# Reading the interface of a thioredoxin minibinder

The target is an archaeal thioredoxin: MKELVKREDSKALHVTDSSFDVLLRKYNLLVIDCWAPWCGPCRMLSPIIDELASRYVGKIVFGKLNVDENPEIPMRFGVNSIPTLLIFKEGKLVDRIVGAVPKVQLESILAKHV

The starting design is a 77-residue minibinder: PSEEEMRIFIREARRFLREVEGIDDPEVQRKYGVRLQGVEKLERAVGSSEARFAYRLAMAARRQLRRRVRRAARRAQ

This is the structural model for those sequences.
């Protein structure tokens, strides 16, 4: 029987206030995209996040968190605008990216934590 | 929302928080804290460029608390 490769982290995960802590403990390097449906720049960033999730399989796990439905995590970590990426390493917030930055810049920042 | 609308929202939010304070339900108590935090964040943000975002977070926290209070009331019946 051919073993199926786990693909849970090859696309960005759906993250909620209730699932965040479990995911934080499960993954060594977790990046959370705080977004909302009314945010135009958030929608432009979304496919880039999905591409990066595929590229960094096994190294970075990405999640998307809708702040209109999940206010706790944004408040806990001092998110004051969206889009904002929160970068967690070993269960701790180690960096953040505020705004929709070019993909090259996003990758440069992420590479510092890999 | 205008600055006046946000201040009305804050006043109504604090009134509701007083009404539901002390409900003996863990889900309600957690969401009470989140809504209080959201109200405080909005109070600091009124009049600034961050006010609209803070308002939306506070609205989300209100919806969550109201939902949990209604759930707790149904369990008491």
């Amino acid at each position: 029987m051919k073993e199926l490769v786990k693909r849970e982290d090859s696309k960005a995960l759906h993250v909620t206030d209730s699932s965040f802590d479990v995911l934080l403990r499960k993954y060594n390097l977790l990046v959370i995209d705080c977004w909302a449906p009314w945010c135009g720049p958030c929608r432009m960033l979304s496919p880039i996040i999905d591409e990066l999730a595929s590229r960094y399989v096994g190294k970075i796990v990405f999640g998307k968190l809708n702040v209109d439905e999940n206010p706790e995590i944004p408040m806990r970590f001092g998110v004051n605008s969206i889009p904002t990426l929160l970068i967690f390493k070993e269960g701790k917030l180690v960096d953040r990216i505020v705004g929709a930055v070019p993909k090259v810049q996003l990758e440069s920042i992420l590479a510092k934590h890999v | 929302p205008s600055e006046e609308e946000m201040r009305i929202f804050i006043r109504e939010a604090r009134r509701f928080l007083r009404e539901v304070e002390g409900i003996d339900d863990p889900e309600v108590q957690r969401k009470y804290g989140v809504r209080l935090q959201g109200v405080e964040k909005l109070e600091r943000a009124v009049g600034s460029s961050e006010a609209r975002f803070a308002y939306r977070l506070a609205m989300a926290a209100r919806r969550q608390l109201r939902r949990r209070v209604r759930r707790a009331a149904r369990r008491a019946q």

The site combines a helical patch of the target (P71, E72, P74 and M75) with loops carrying W38, V67 to E69, and V79 to I82. Binder helix 2 lies along target E72 and M75, while helix 3 crosses target P71 and reaches the loops on either side.

Every structure here is a computational estimate, as is every gain or loss in binding. Each variant mutates the working design, the best binder so far, and is compared with it.

## Helix 3 and the target's loops

The first variant is Q37V+A60M. Binder Q37 rests on target M75 and hydrogen-bonds to its backbone, while A60 sits against target D68 and P71. The pair is predicted to impair binding severely. No reliable bound arrangement emerges. Methionine may crowd the space that alanine fills, and valine cannot make glutamine's hydrogen bond, but the effects cannot be separated.

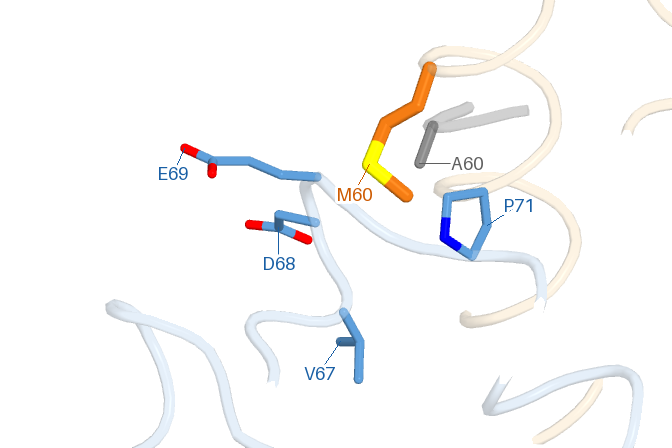
A60M, laid onto the earlier design's pose, with the old side chain gray, the new one orange and target V67, D68, E69 and P71 blue. Each close-up shows one of several predicted models, with close polar atoms joined by dashes; the text follows the consensus of the predictions, so the two can differ.

E50N+A60L changes the same alanine along with E50, which touches target N80. It scores far below the working design. N50 keeps that contact, L60 adds target E69 and binder L57 reaches target M75, but binder R63 loses its hydrogen bond to the target D68 backbone. The extra bulk at 60 may shift the helix against this loop.

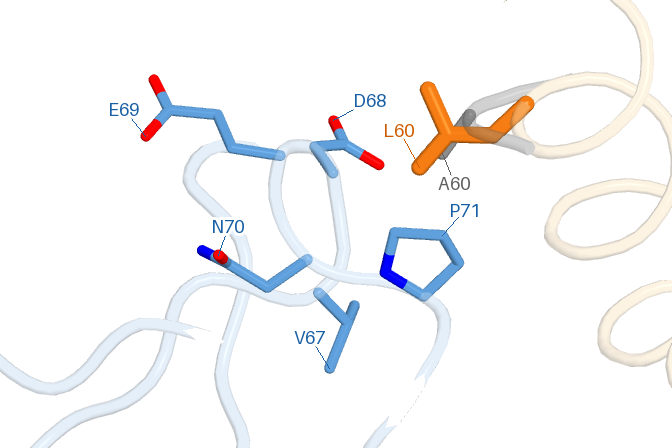
A60L beside target residues V67 to P71.

In E50T+F53M, both original residues touch target N80, and F53 also lies against target V79, S81 and I82. The mutations are predicted to impair binding greatly. The binder's placement becomes uncertain, so contacts offer no explanation, though flexible methionine may fit this loop less snugly.

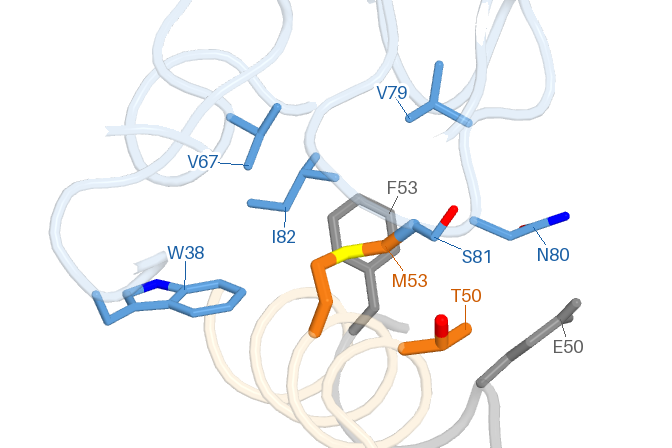
F53M and E50T near target W38, V67 and V79 to I82.

F53L+Q64Y replaces that phenylalanine and Q64, which hydrogen-bonds to the target E69 backbone and leans on target P71. This variant falls far below the working design, with no dependable model of the complex. Separate parts of the interface change together, so either mutation could be responsible.

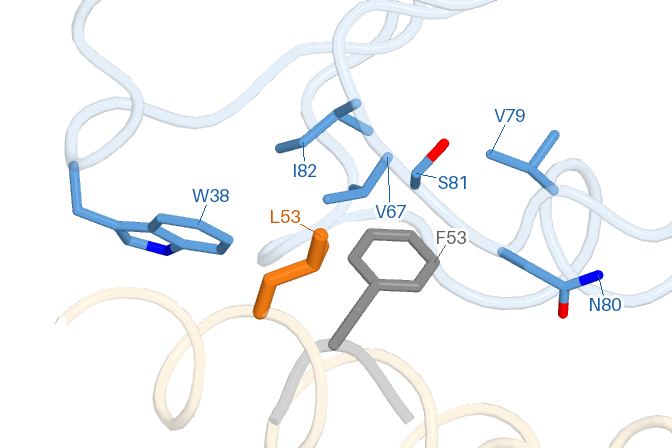
F53L among target W38, V67 and V79 to I82.

R56I+Q64M alters the same glutamine and R56, which lies against target W38 and forms a salt bridge with target D68. A large impairment of binding is predicted, and the binder has no convincing position. Neither new side chain can form a salt bridge or donate a hydrogen bond, a plausible cost beside this acidic loop.

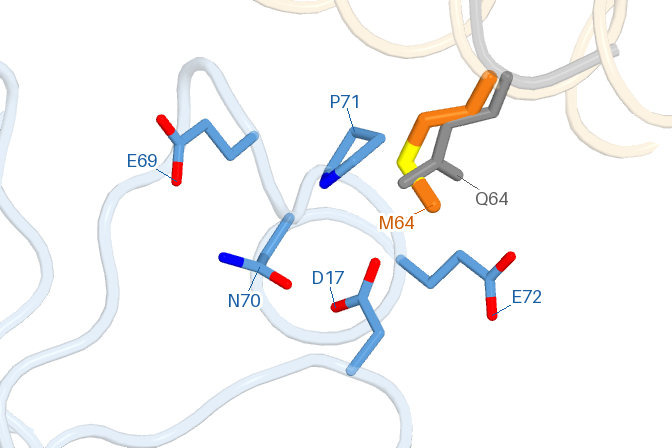
Q64M near target D17 and E69 to E72.

R63M+Q64A replaces the side chains that hydrogen-bond to the backbone of target D68 and E69, respectively. It scores far below the working design. The modelled complex is unreliable, but those bonds may help hold helix 3 in register, and neither replacement can supply them.

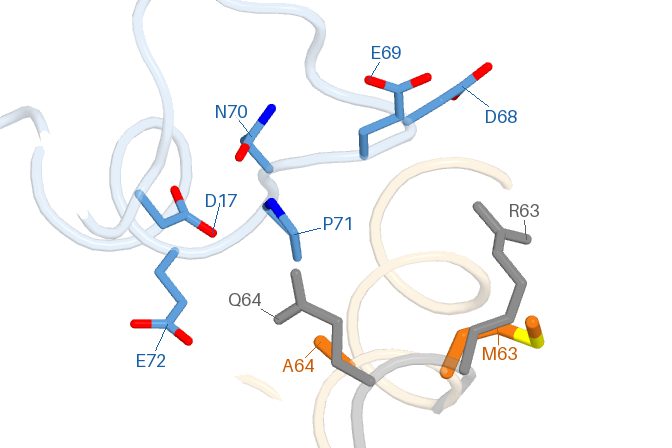
Q64A and R63M with target D17 and D68 to E72.

A60G+Q64R changes the alanine against target D68 and P71 and the glutamine bonded to target E69. It is predicted to impair binding. R64 preserves glutamine's contacts, whereas G60 only grazes the target. Binder F53 gains target W38 and L57 gains target M75, while Q37 stops resting on that methionine. Glycine's lost packing and weaker preference for helices are likely costs. The starting sequence remains the working design.

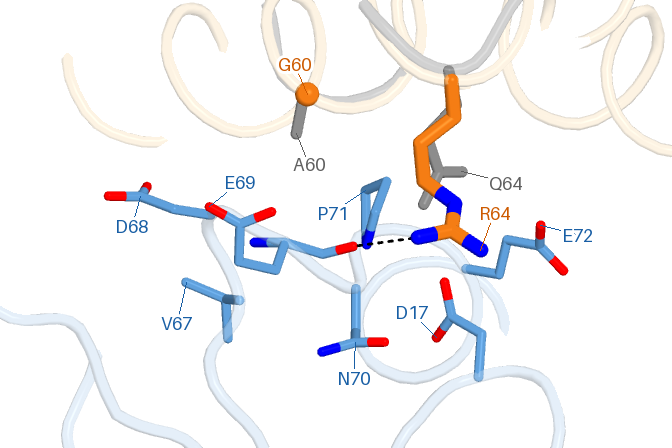
Q64R and A60G with target D17 and V67 to E72.

## The target helix from P71 to M75

In R30H+R52L, binder R30 only brushes target E72, and R52 has no lasting contact with the target. The variant scores above the working design, and both mutations are carried forward. H30 now lies against target E72 and hydrogen-bonds to it, while L52 remains without a steady partner. The compact histidine ring may meet the glutamate better than a long arginine, although a contribution from L52 cannot be excluded.

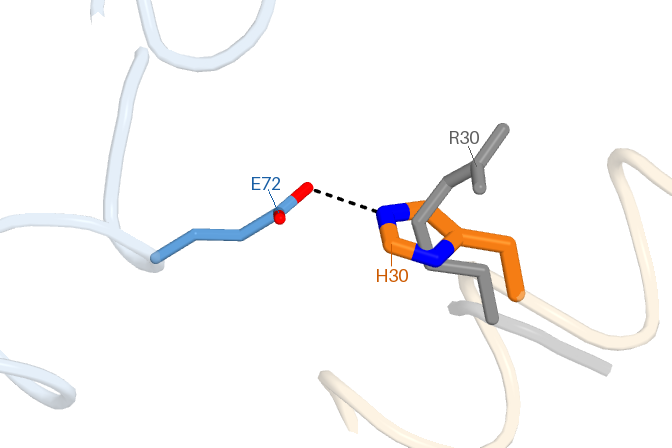
R30H beside target E72.

Q37V+E50S changes Q37, which now rests on target M75 without its earlier hydrogen bond, and E50, which touches target N80. The pair is predicted to impair binding. V37 still meets target M75, joined by binder L57, but S50 hardly reaches target N80. Serine may be too short, and branched valine may suit the helix poorly.

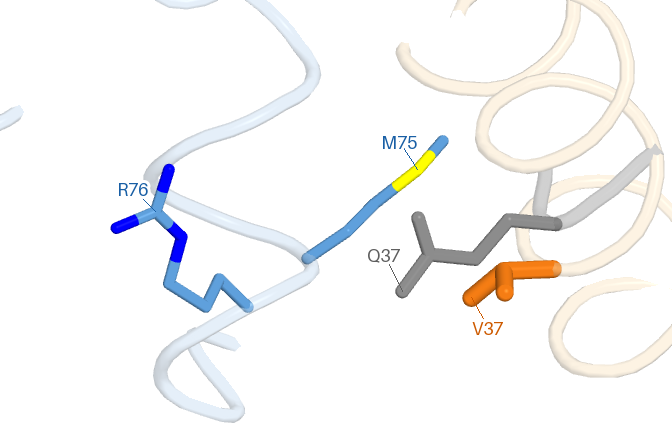
Q37V next to target M75 and R76.

Q37F+A61S varies that glutamine again, together with A61, which skims target P71. The result scores far below the working design. F37 and binder L57 both touch target M75, and S61 lightly meets target P71 and M75. These contacts do not explain so large a drop.

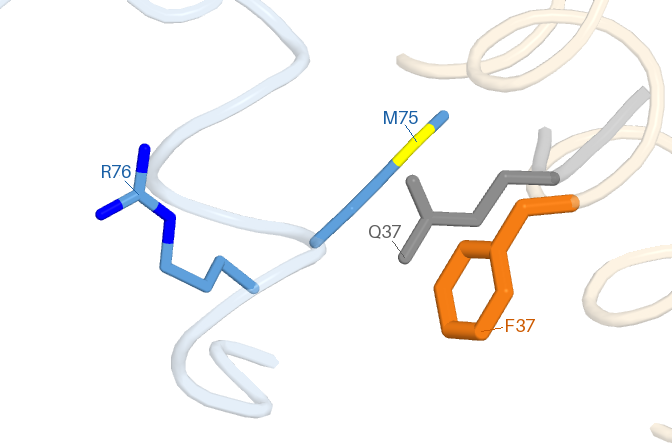
Q37F next to target M75 and R76.

K31Y+L57F replaces K31, the salt-bridge partner of target E72, and L57, which nestles among target V67, P71 and P74. It is predicted to impair binding sharply, and no trustworthy complex results. Tyrosine lacks the positive charge, and phenylalanine may be too large for the nonpolar hollow. Either could account for the loss.

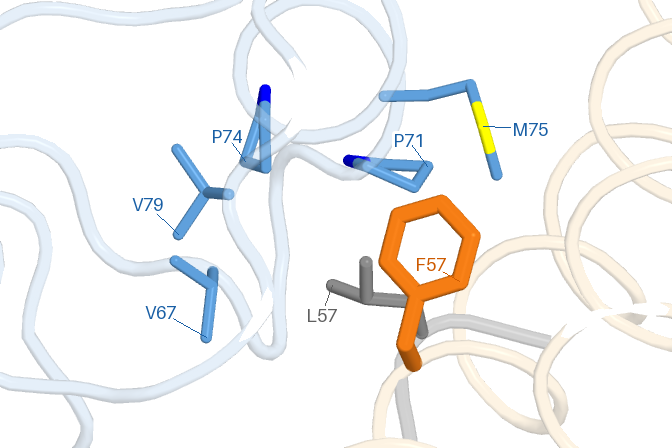
L57F among target V67, P71, P74, M75 and V79.

L57P+A60L changes the same leucine and the alanine one turn along, beside target P71. This variant scores far below the working design, and its bound position is unresolved. Proline probably disrupts helix 3, while leucine again adds bulk at position 60.

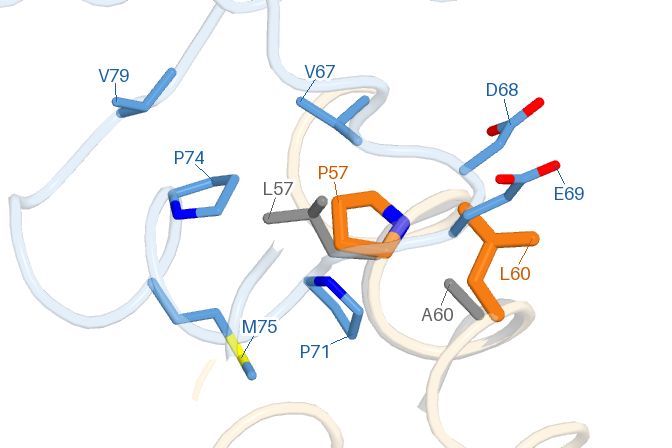
L57P and A60L, laid onto the earlier design's pose, near target V67 to E69, P71, P74, M75 and V79.

## The flanks at target W38, N80 and E72

In K41D+F53L, K41 starts out hydrogen-bonded to target N80 and the target V79 backbone, and F53 covers target V79 to I82. The pair is predicted to improve binding and joins the working design. D41 gives up those bonds and only brushes target M75. L53 keeps phenylalanine's partners and adds target W38, while binder L52 also reaches that tryptophan and L57 gains target M75.

Leucine may let helix 3 settle closer, with broader nonpolar contact outweighing the lost bonds, but neither mutation is tested alone. F53L also appears in the low-scoring F53L+Q64Y, which suggests that Q64Y or the surrounding sequence matters there.

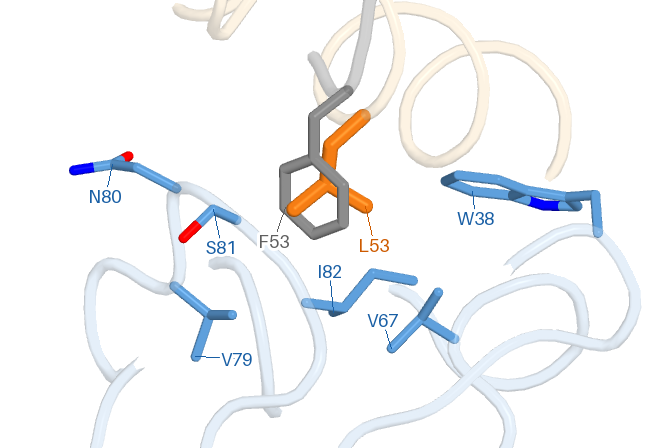
F53L with target W38, V67 and V79 to I82.

K31T+A61M replaces the lysine paired with target E72 and the alanine that now skims target P71 and M75. It scores far below the working design. M61 presses on target P71, E72 and M75, and binder R68 forms a salt bridge to target E72. However, T31 has no steady contact, H30 loses its packing against the glutamate, and Q64 loses its backbone hydrogen bond. The added contacts apparently cannot repay those lost.

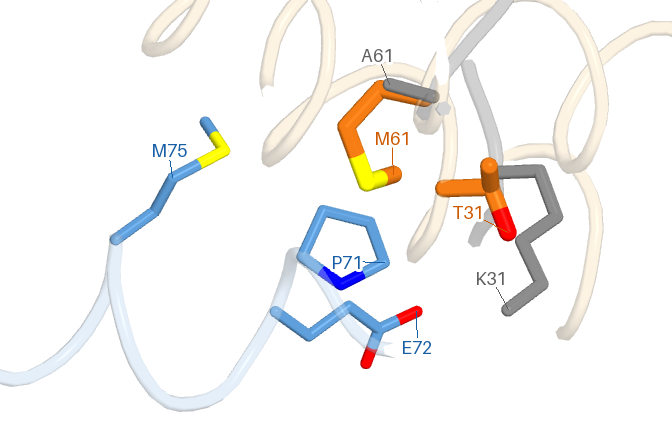
A61M and K31T around target P71, E72 and M75.

R35L+R68A changes two binder arginines, neither in steady contact with the target. The variant scores above the working design and takes its place. The new residues make no lasting contact either, so the interface does not explain the gain. Less charge repulsion within this arginine-rich binder is one possibility.

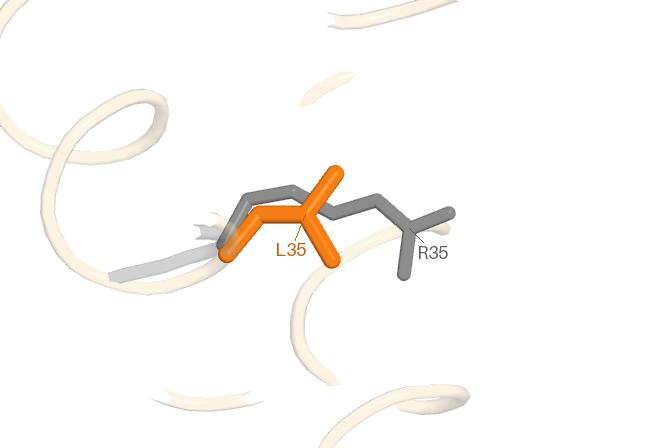
R35L, with no target residue near enough to be drawn.

H30Y+L52W changes H30, which lies against and hydrogen-bonds to target E72, and L52, which touches target W38. The mutations are predicted to impair binding strongly. Both larger rings keep these interactions, but binder Q37 loses target M75 and L53 loses target I82. The added bulk may lift neighbouring residues away from the surface.

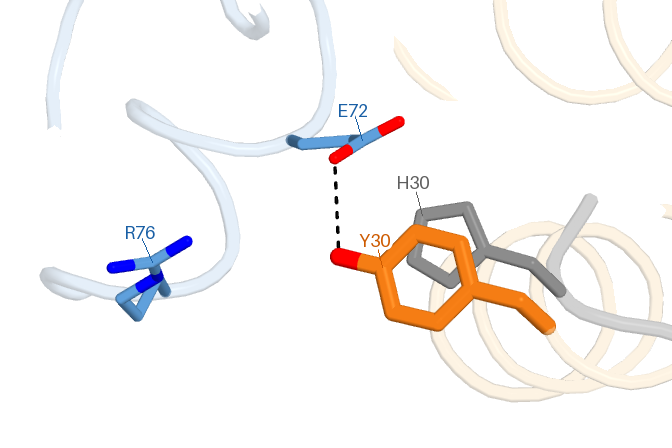
H30Y near target E72 and R76.

## The nonpolar patch around target M75

In L57K+R63Q, the original leucine contacts target V67, P71, P74 and M75, and the arginine bonds to the target D68 backbone. The variant lands far below the working design. K57 retains target P71 and M75 and hydrogen-bonds to the target V79 backbone, but loses target V67 and P74. Q63 has no stable partner. Burying a charge is probably costly, and glutamine may be too short to reach the loop.

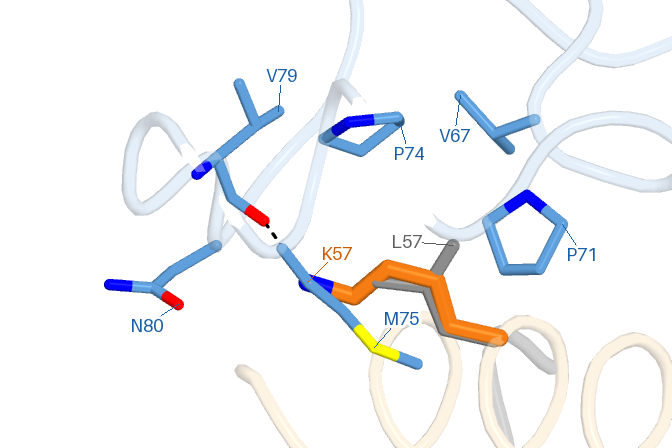
L57K among target V67, P71, P74, M75, V79 and N80.

K31R+G38F alters the lysine bridging to target E72 and binder G38, which scarcely meets target M75. It is predicted to impair binding heavily. R31 keeps the salt bridge and F38 lies on target P71 and M75, yet binder V34, E50 and L57 lose target E72, N80 and M75, respectively. A ring in place of glycine may wedge the surfaces apart, though the arginine's effect is not isolated.

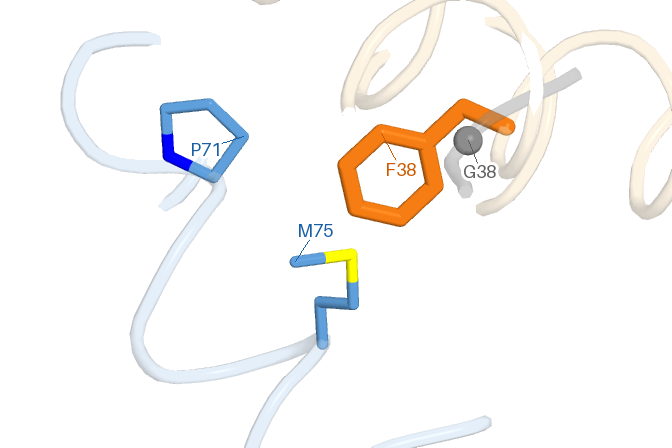
G38F beside target P71 and M75.

## The interface as a whole

The best design carries R30H+R35L+K41D+R52L+F53L+R68A. It scores far above the start, and its interface is predicted with confidence.

Its sequence is: PSEEEMRIFIREARRFLREVEGIDDPEVQHKYGVLLQGVEDLERAVGSSEALLAYRLAMAARRQLRRAVRRAARRAQ

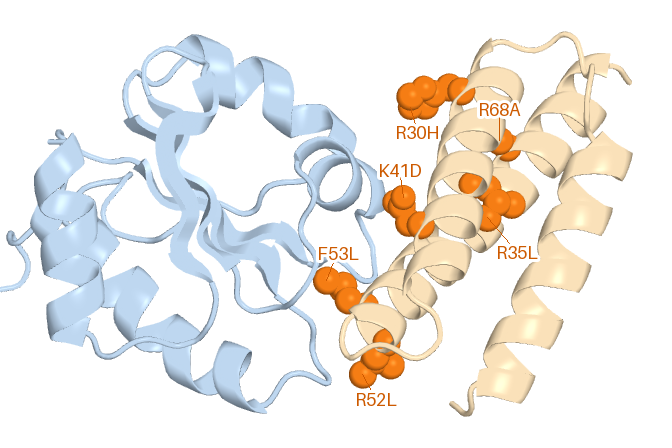
The final complex, with the target pale blue, the binder pale orange and the side chains that differ from the start as orange spheres.

The predictions favor a nonpolar centre built from medium-sized side chains. Binder L57 covers target V67, P71, P74 and M75, L53 spans target W38 and V79 to I82, and L52 adds to the tryptophan contact. From helix 2, V34 and Q37 rest on target M75.

Around that centre, they favor polar side chains with the reach to meet their partners: H30 and K31 at target E72, R56 at target D68 and W38, R63 and Q64 at the backbone of target D68 and E69, and E50 against target N80. The hydrogen bonds of binder K41 appear dispensable alongside F53L, and the preferred design has uncharged residues at binder positions 35 and 68.

The predictions disfavor variants that add bulk at binder positions 38, 60 or 61, put larger rings at 30 and 52, place a charge, proline or aromatic ring at 57, or remove the polar links to target D68, E69 and E72. Because every variant pairs two mutations, these preferences are inferences from combinations, and an added contact is best judged together with what it displaces.